Swaps in an antibody Fv against a HicB-like antitoxin

The target, HicB-like antitoxin of toxin-antitoxin system domain-containing protein (possibly one domain of it; residues unprefixed): MEKFTLTATIWEEEGVYVSKCPELNVASCGDTPEEALSNLKEAVELYLDNAIALGLIGDVKMALTPTHKFTSMIEVTA

The starting Fv (heavy chain H:, light chain L:, each numbered sequentially): VH: QVQLQESGAEVMKPGASVKISCKATGYTLTDADLEWMKQRPGGGLEYIGEIFFFLGIIYYNEKFKGKATFTADTSSNTAYMQLSSLTSEDSAVYYCARDDGVRYYWGQGTTLTVSS VL: DIELTQSPATLSVTPGDSVSLSCRASQSVVANLHWYQQKSHEPPRLLIKYTKLLASGIPSRFSGSGSGTDFTLSINSVETEDFGMYFCGQDVLLPHTFGGGTKLEIK

Predicted structure:
Amino acid sequence: MEKFTLTATIWEEEGVYVSKCPELNVASCGDTPEEALSNLKEAVELYLDNAIALGLIGDVKMALTPTHKFTSMIEVTA
Amino acid sequence: QVQLQESGAEVMKPGASVKISCKATGYTLTDADLEWMKQRPGGGLEYIGEIFFFLGIIYYNEKFKGKATFTADTSSNTAYMQLSSLTSEDSAVYYCARDDGVRYYWGQGTTLTVSS
Amino acid sequence: DIELTQSPATLSVTPGDSVSLSCRASQSVVANLHWYQQKSHEPPRLLIKYTKLLASGIPSRFSGSGSGTDFTLSINSVETEDFGMYFCGQDVLLPHTFGGGTKLEIK
Repeated sequence: MEKFTLTATIWEEEGVYVSKCPELNVASCGDTPEEALSNLKEAVELYLDNAIALGLIGDVKMALTPTHKFTSMIEVTA
Repeated sequence: QVQLQESGAEVMKPGASVKISCKATGYTLTDADLEWMKQRPGGGLEYIGEIFFFLGIIYYNEKFKGKATFTADTSSNTAYMQLSSLTSEDSAVYYCARDDGVRYYWGQGTTLTVSS
Repeated sequence: DIELTQSPATLSVTPGDSVSLSCRASQSVVANLHWYQQKSHEPPRLLIKYTKLLASGIPSRFSGSGSGTDFTLSINSVETEDFGMYFCGQDVLLPHTFGGGTKLEIK
């Protein structure tokens, strides 16, 4: 079983936490950041399992080819 | 503002082909995945397929393989769906939709009538 | 293909009533179940994404709940502009699929 390291971005909208995996354009939500992240992980795993079943795994793996990925916060004034 | 403008209604003969356009404004076409749907009169929605711009692939629902072909022209910010070998079963409203994983916008629909 | 079964097929109500619409999936879609409204001669519009996330501009009388295979759209105090067709849809498994719809009509 191959493991992939993917990005999760989480933010709040209307009292609900939204989570998104930008590499796959898959998202989810939850009542807490932890729930949103857990739901996103489950959705991404289901998405990837479906891709394997449809014979698309090679194309998906190529899209997820690891690059050095960094995220950071910056403070700006305007 | 994000908008999808589809081409106008079409009346076609059986056996012909038609190309429906979906022009994106307010965003760059390749910045979101693009879906195509069919809705027959009084019927539910059917997913025809999708251009997964993030994955770089095109997926067709098995029901529409050989019927529908998707293309995109990035210079005009427009996606296209061609329907081939038209029959009366192809008479429907066809929608494109933008999907960025969180927000979802529908085009206004293109009515296709296939009659002899 | 994932089947989405909506019930009831038709709901006849008076404005001011509260209603619930059901959508059942043939297998788990996690939280990736979305609700759409369609009025006559209009394209569908997104009401709720990911079970409970209200789309921009949608009144708070709409809400969603459920997970896995069983999902509910609730409308608290139906207004006259709410009459029309309601569809559920899932987008985690290919091909994407939609329910057959529930018609909300005036009693």

All structures and binding effects here were inferred by computation, not observed.

1. The opening round tried H:D33N/L:Y50F. H:Asp33, in CDR-H1, hydrogen-bonded to target Asn25, and L:Tyr50, in CDR-L2, lay against the strand formed by Ala27, Ser28 and Cys29. Predicted outcome: no change in affinity. H:Asn33 only grazed Asn25, while L:Phe50 kept the strand contacts, suggesting that the ring mattered more than its hydroxyl. The starting Fv remained the parent sequence.

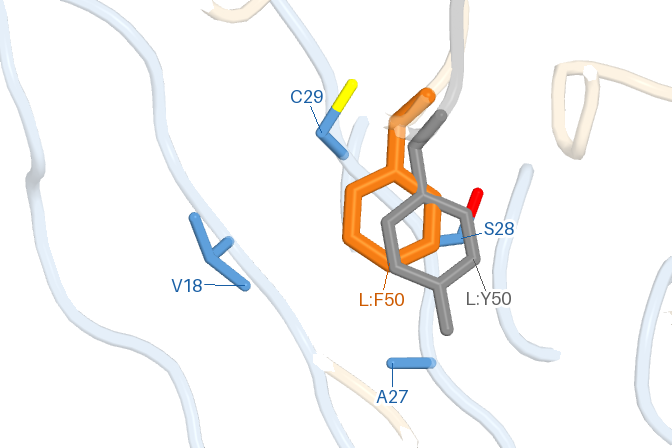
L:Y50F beside target Ala27, Ser28 and Cys29, with the old side chain gray, the new one orange and target residues blue. The close-ups each come from a single predicted structure, whose polar contacts are dashed; the discussion ignores those that don't recur across predictions.

2. H:F52M/H:F54N altered CDR-H2, where H:Phe52 brushed Tyr47 and H:Phe54 rested on Asn25. On a quick pass, the pair was predicted to help binding. H:Met52 stayed marginal, but H:Asn54 hydrogen-bonded to the backbone of Glu23. An amide may suit this polar loop better than a ring, although neither swap was tested alone. Both entered the parent sequence.

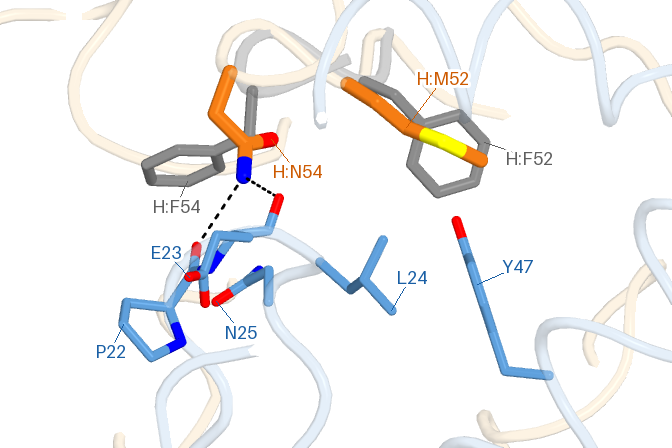
H:F52M/H:F54N with target Pro22, Glu23, Asn25 and Tyr47.

3. In H:Y59R/L:N32R, arginines replaced H:Tyr59, a CDR-H2 residue skimming Leu54 and Leu56, and L:Asn32, a CDR-L1 residue hydrogen-bonded to the Ala27 backbone. The modelled interaction with the target suffered greatly. The variant could not be placed reliably, so its contacts were unknown. A long, charged side chain might fit poorly against the strand, but that was conjecture. The pair was dropped.

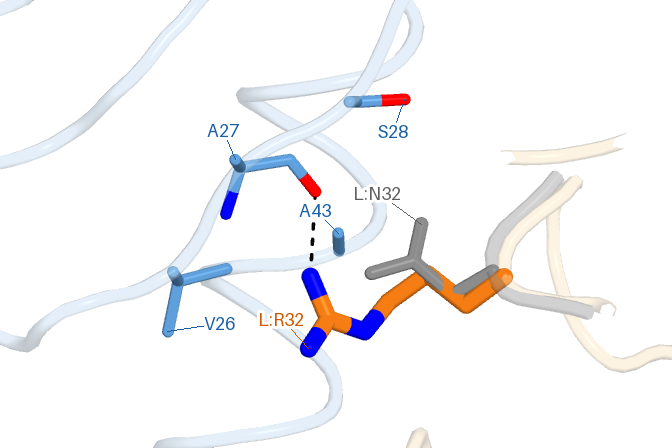
L:N32R near target Ala27, Ser28 and Ala43.

4. L:Y50W/L:V92L enlarged L:Tyr50, on the Ala27 strand, and L:Val92, which reached from CDR-L3 to helical Ala43 and Leu46. Applied to this binder, the pair was predicted to be neutral. L:Trp50 added Val18 to its partners, and L:Leu92 touched the same residues as valine. Both sites apparently accepted extra bulk without rewarding it, and the parent sequence stood.

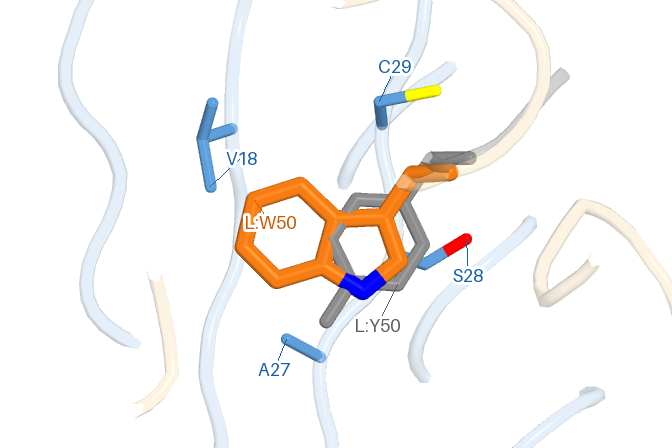
L:Y50W with target Val18, Ala27, Ser28 and Cys29.

5. Next came L:L53Y/L:L94G. L:Leu53, in CDR-L2, leaned on Glu13. L:Leu94, in CDR-L3, packed against Leu54 and hydrogen-bonded through its backbone to Asn50. Relative to the parent sequence, the swaps were predicted to disfavor complex formation. L:Tyr53 met Val16, Cys29 and Gly30 instead. L:Gly94 kept the backbone bond but lost Leu54, and L:Asn32 let go of Ala27. These losses may have outweighed the new packing. Neither swap was kept.

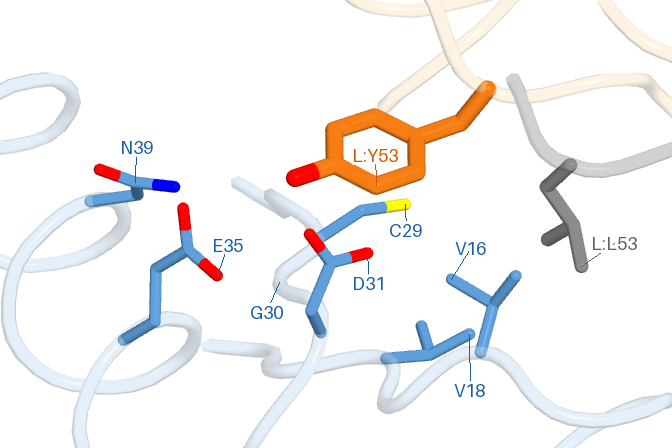
L:L53Y near target Val16, Cys29 and Gly30.

6. H:D33S/H:R103Y changed H:Asp33, the partner of Asn25, and H:Arg103, which formed a salt bridge from CDR-H3 to Glu13. The computed result was no change in affinity. Both replacements made only glancing contact with those partners. The polar links thus seemed dispensable, perhaps because water competes well for such groups. The parent sequence was retained.

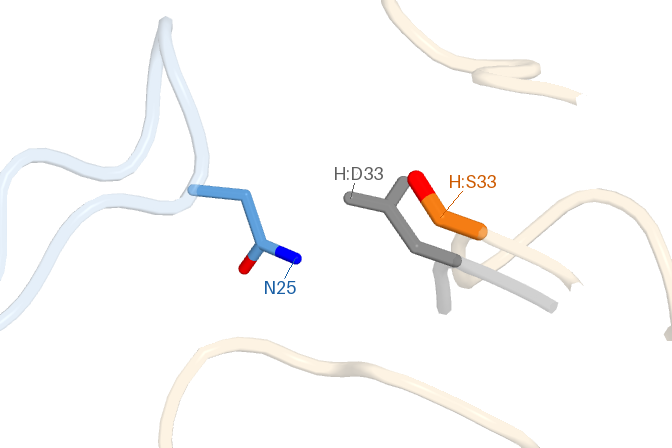
H:D33S beside target Asn25.

7. H:V102I/L:L94G involved H:Val102, in CDR-H3 against Trp11, and L:Leu94, against Leu54 and Asn50. A quick assessment predicted that this would hurt binding badly. H:Ile102 reached Trp11, Val18 and Lys20, but glycine again gave up Leu54, and the bond from L:Asn32 to Ala27 again vanished. Glycine, which removes a side chain and loosens a loop, was the suspect shared with round 5, though isoleucine could have contributed. Both were discarded.

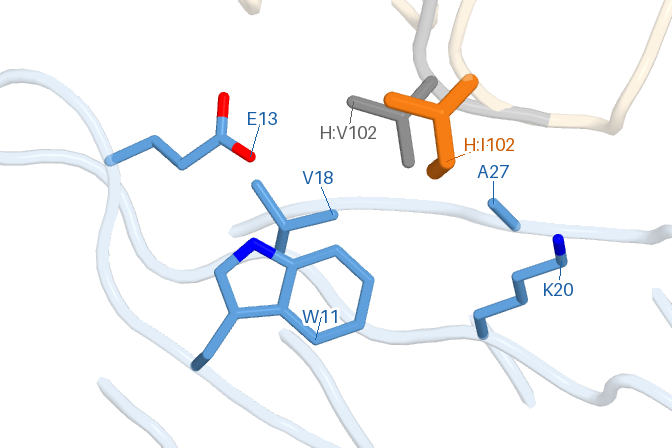
H:V102I with target Trp11, Val18 and Lys20.

8. H:Y59R/L:L94I revisited H:Tyr59, at the fringe of Leu54 and Leu56, and L:Leu94, on Leu54 and Asn50. The predicted interaction was essentially unaffected. L:Ile94 preserved leucine's contacts, and H:Arg59 hydrogen-bonded to Tyr47, while several other heavy-chain contacts lapsed. Since H:Y59R was tolerated here, L:N32R became the likelier cause of the loss in round 3. Nothing was carried forward.

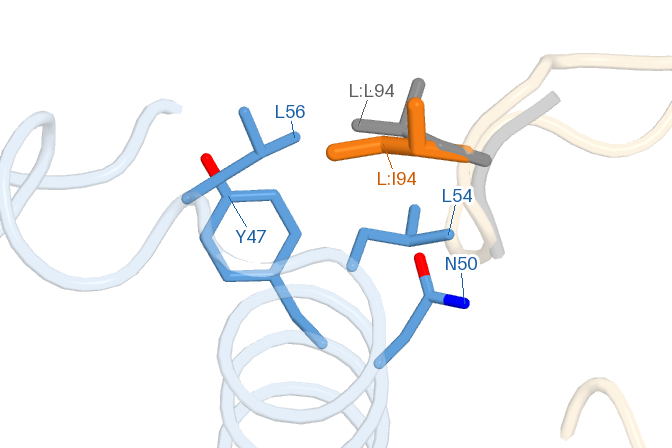
L:L94I near target Asn50, Leu54 and Leu56.

9. L:V30L/L:A31L lengthened neighbors in CDR-L1. L:Val30 sat on helical Asn39 and Glu42, and L:Ala31 scarcely reached Ser28 and Asn39. In this binder, the pair was predicted to be beneficial. L:Leu30 covered Glu42, Ala43 and Leu46, while L:Leu31 took over Asn39. Elsewhere, H:Leu55 met Leu24, and framework L:Lys49 bridged to Glu13. Fuller nonpolar coverage of the helix probably helped, though credit could not be divided. Both swaps joined the parent sequence.

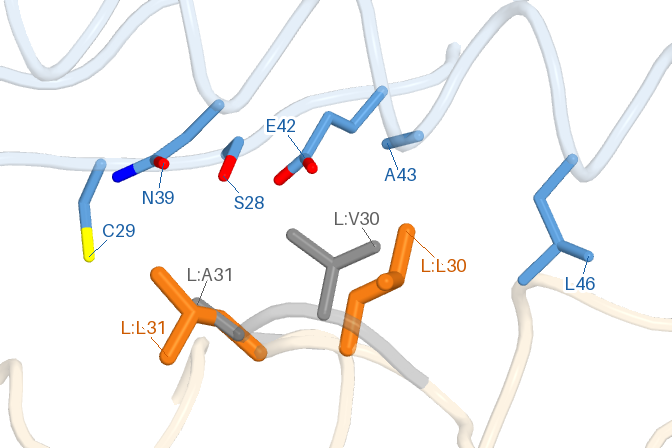
L:V30L/L:A31L with target Asn39, Glu42, Ala43 and Leu46.

10. L:L30P/L:V92S replaced L:Leu30, on Glu42, Ala43 and Leu46, and L:Val92, also on Leu46. Compared with the parent sequence, the pair was expected to disfavor the complex. L:Pro30 held only Glu42, and L:Ser92 hardly reached Leu46. Uncovering that hydrophobic side chain from both directions was a plausible cause. The swaps were set aside.

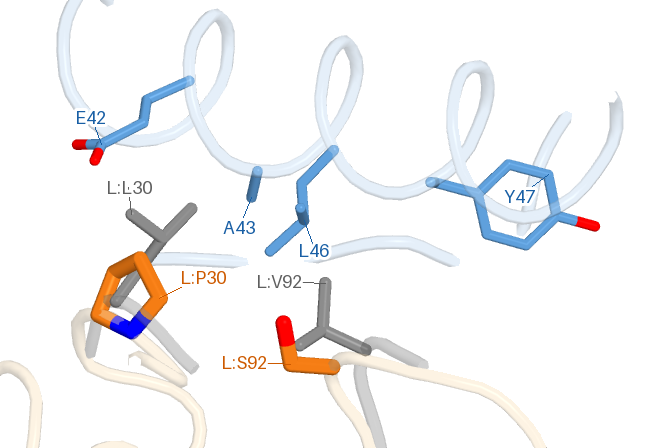
L:L30P/L:V92S near target Glu42, Ala43 and Leu46.

11. L:N32D/L:K52H changed L:Asn32, bonded to the Ala27 backbone, and L:Lys52, which formed a salt bridge from CDR-L2 to Asp31. Predicted outcome: loss of affinity. L:Asp32 merely brushed Ala27 and Ala43, and L:His52 brushed Cys29. Aspartate lacks asparagine's hydrogen-bond donor, and histidine is mostly uncharged, so either lost link could have been responsible. The parent sequence stayed.

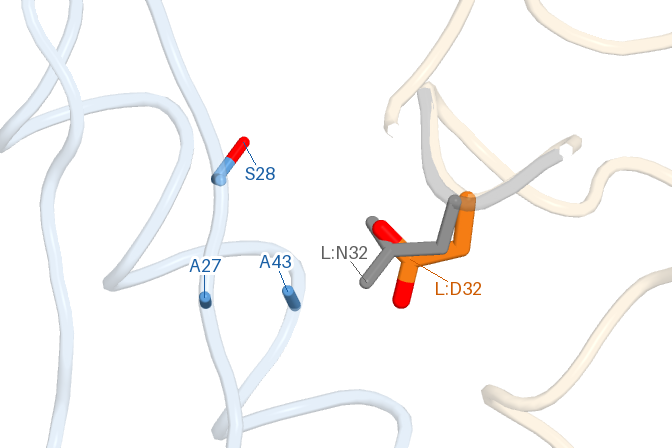
L:N32D with target Ala27, Ser28 and Ala43.

12. H:Y104R/L:N32H paired H:Tyr104, a CDR-H3 residue with no lasting target contact, with L:Asn32, the partner of Ala27. At a glance, the prediction was binding-neutral. H:Arg104 also stayed clear of the target, and L:His32 preserved the bond to the Ala27 backbone. A compact donor therefore seemed sufficient at this position. Neither swap was adopted.

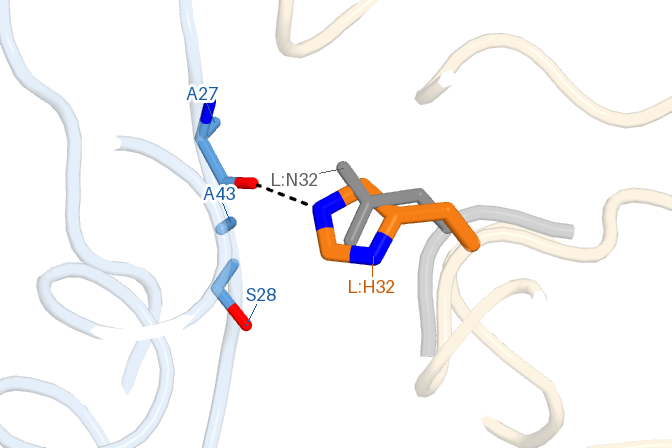
L:N32H beside target Ala27, Ser28 and Ala43.

13. H:R103K/L:L94T replaced H:Arg103, paired with Glu13, and L:Leu94, on Leu54 and Asn50. The modelled interaction between target and variant was about the same. H:Lys103 made no stable contact, again suggesting an optional salt bridge. L:Thr94 kept both partners, so a small branched side chain apparently served where glycine had not. The parent sequence was unchanged.

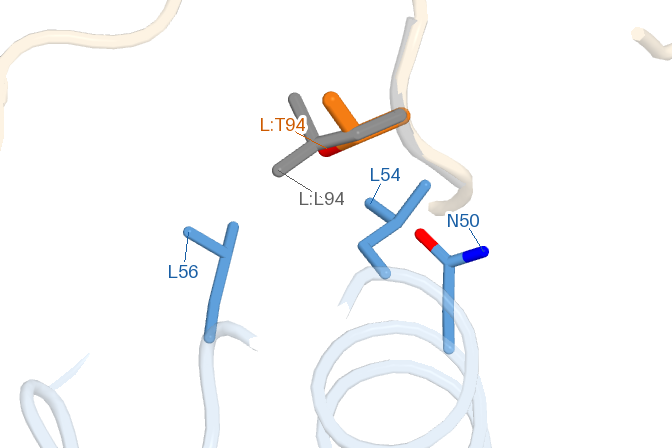
L:L94T near target Asn50, Leu54 and Leu56.

14. H:D100Q/L:V92A altered H:Asp100, whose CDR-H3 backbone hydrogen-bonded to Lys20, and L:Val92, on Leu46. Applied together, the swaps were predicted to be neutral. H:Gln100 kept the bond, as might be expected of a main-chain contact. L:Ala92 nearly lost Leu46, which hinted that proline, more than serine, had caused the loss in round 10. Both were left out.

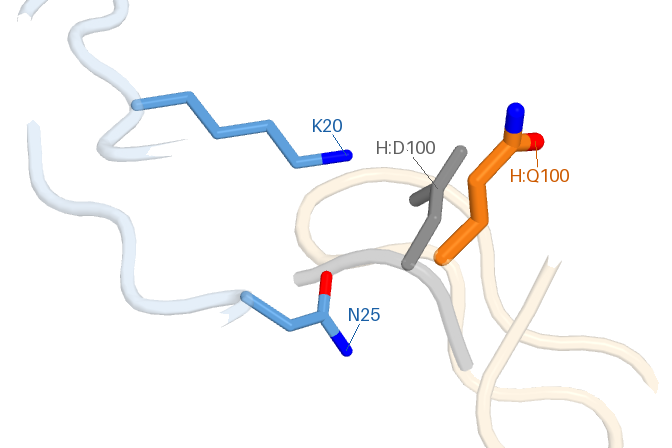
H:D100Q with target Lys20 and Asn25.

15. L:L30F/L:Y50K changed L:Leu30, on Glu42, Ala43 and Leu46, and L:Tyr50, along the Ala27 strand. Relative to the parent sequence, the pair was predicted to disfavor complex formation strongly. L:Phe30 touched Asn39 and Glu42 but missed Ala43 and Leu46. L:Lys50 hydrogen-bonded to the Ala27 backbone, while L:Asn32 lost its own bond, and no longer covered Ser28 or Cys29. Weaker packing on both helix and strand likely mattered. The variant was dropped.

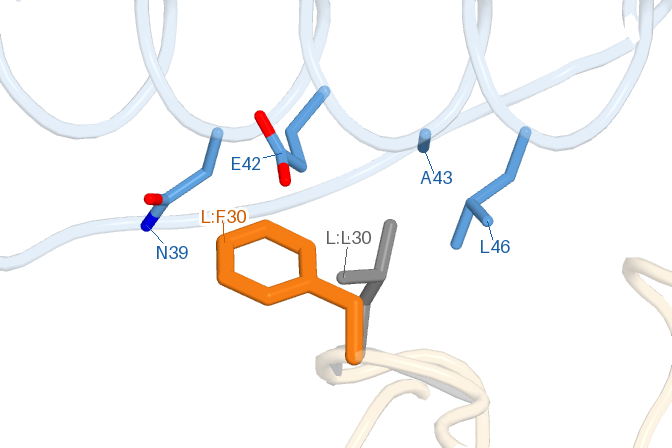
L:L30F near target Asn39, Glu42, Ala43 and Leu46.

16. H:I57M/H:G101Q replaced H:Ile57, in CDR-H2 against Asp59, and H:Gly101, in CDR-H3 just within reach of Asn25 and Ala27. The computed outcome was no change in affinity. H:Met57 added Val60, and H:Gln101 lay against Lys20 with a backbone bond to Asn25. H:Val102 lost Lys20, so the gains may partly have been a trade. The parent sequence stood.

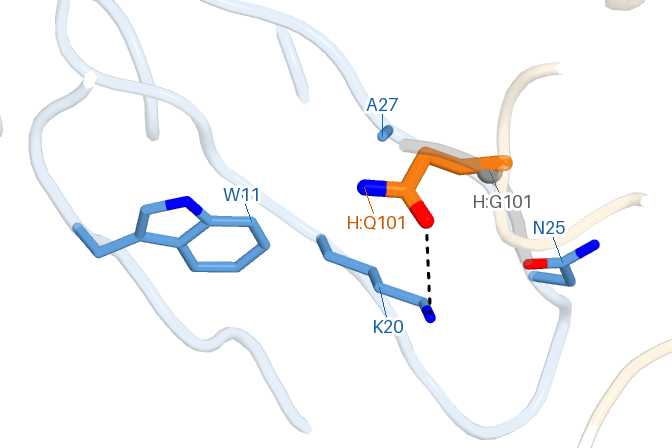
H:G101Q with target Lys20, Asn25 and Ala27.

17. H:D33N/L:K52R made conservative changes to H:Asp33, bonded to Asn25, and L:Lys52, bridged to Asp31. A quick pass predicted little effect on binding. This time H:Asn33 both hydrogen-bonded to and lay against Asn25, and L:Arg52 maintained the salt bridge. Either basic side chain seemed able to serve Asp31. Neither swap was taken up.

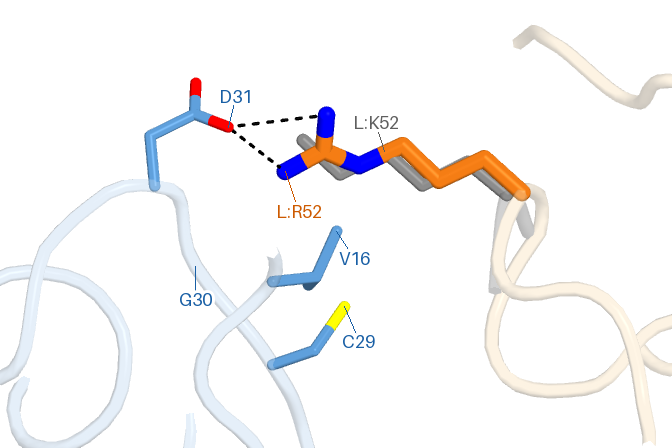
L:K52R near target Cys29 and Asp31.

18. H:Y59Q/L:L30K replaced H:Tyr59, lightly touching Leu54 and Leu56, and L:Leu30, on Glu42, Ala43 and Leu46. The predicted interaction suffered. H:Gln59 only skimmed Leu56. L:Lys30 formed a salt bridge with Glu42 but abandoned Ala43 and Leu46. Because H:Tyr59 had tolerated replacement in round 8, the exchange of nonpolar packing for a charge pair was the likelier cause. Both swaps were rejected.

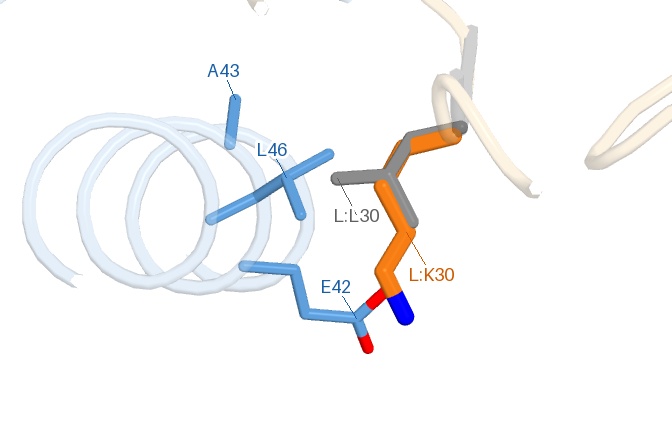
L:L30K with target Glu42, Ala43 and Leu46.

The best design was the parent sequence from round 9, carrying H:F52M/H:F54N/L:V30L/L:A31L. It was predicted to bind far better than the starting Fv, with moderate confidence in the modelled interface.

Its sequence: VH: QVQLQESGAEVMKPGASVKISCKATGYTLTDADLEWMKQRPGGGLEYIGEIMFNLGIIYYNEKFKGKATFTADTSSNTAYMQLSSLTSEDSAVYYCARDDGVRYYWGQGTTLTVSS VL: DIELTQSPATLSVTPGDSVSLSCRASQSVLLNLHWYQQKSHEPPRLLIKYTKLLASGIPSRFSGSGSGTDFTLSINSVETEDFGMYFCGQDVLLPHTFGGGTKLEIK

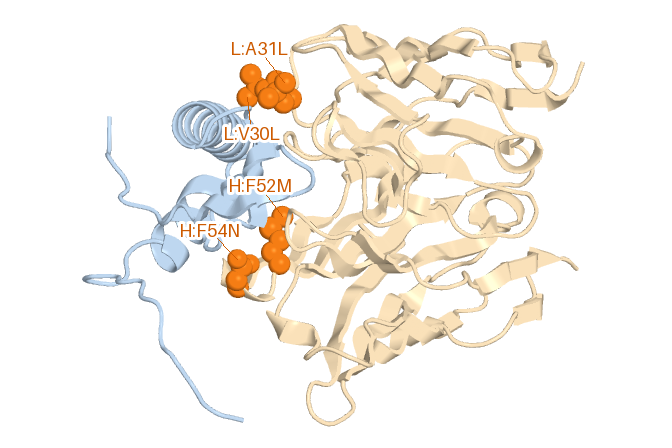
The whole final complex, with the target pale blue, the binder pale orange and side chains that differ from the start as orange spheres.

For this target, the predictions favored nonpolar coverage of the helical face from Asn39 to Leu54. That meant leucines at L:30 and L:31, covering Asn39, Glu42, Ala43 and Leu46, and a side chain at L:94 able to reach Leu54, whether leucine, isoleucine or threonine. Along the Ala27 strand, they favored an aromatic ring at L:50 and a compact donor, asparagine or histidine, at L:32. Lysine or arginine at L:52 suited Asp31, and asparagine at H:54, introduced with methionine at H:52, suited the loop around Glu23. H:33, H:103 and L:92 appeared more forgiving.

The predictions argued against glycine at L:94, proline, phenylalanine or lysine at L:30, arginine or aspartate at L:32, lysine at L:50 and histidine at L:52. Every swap was tested in a pair, so these preferences remained inferences about the individual positions.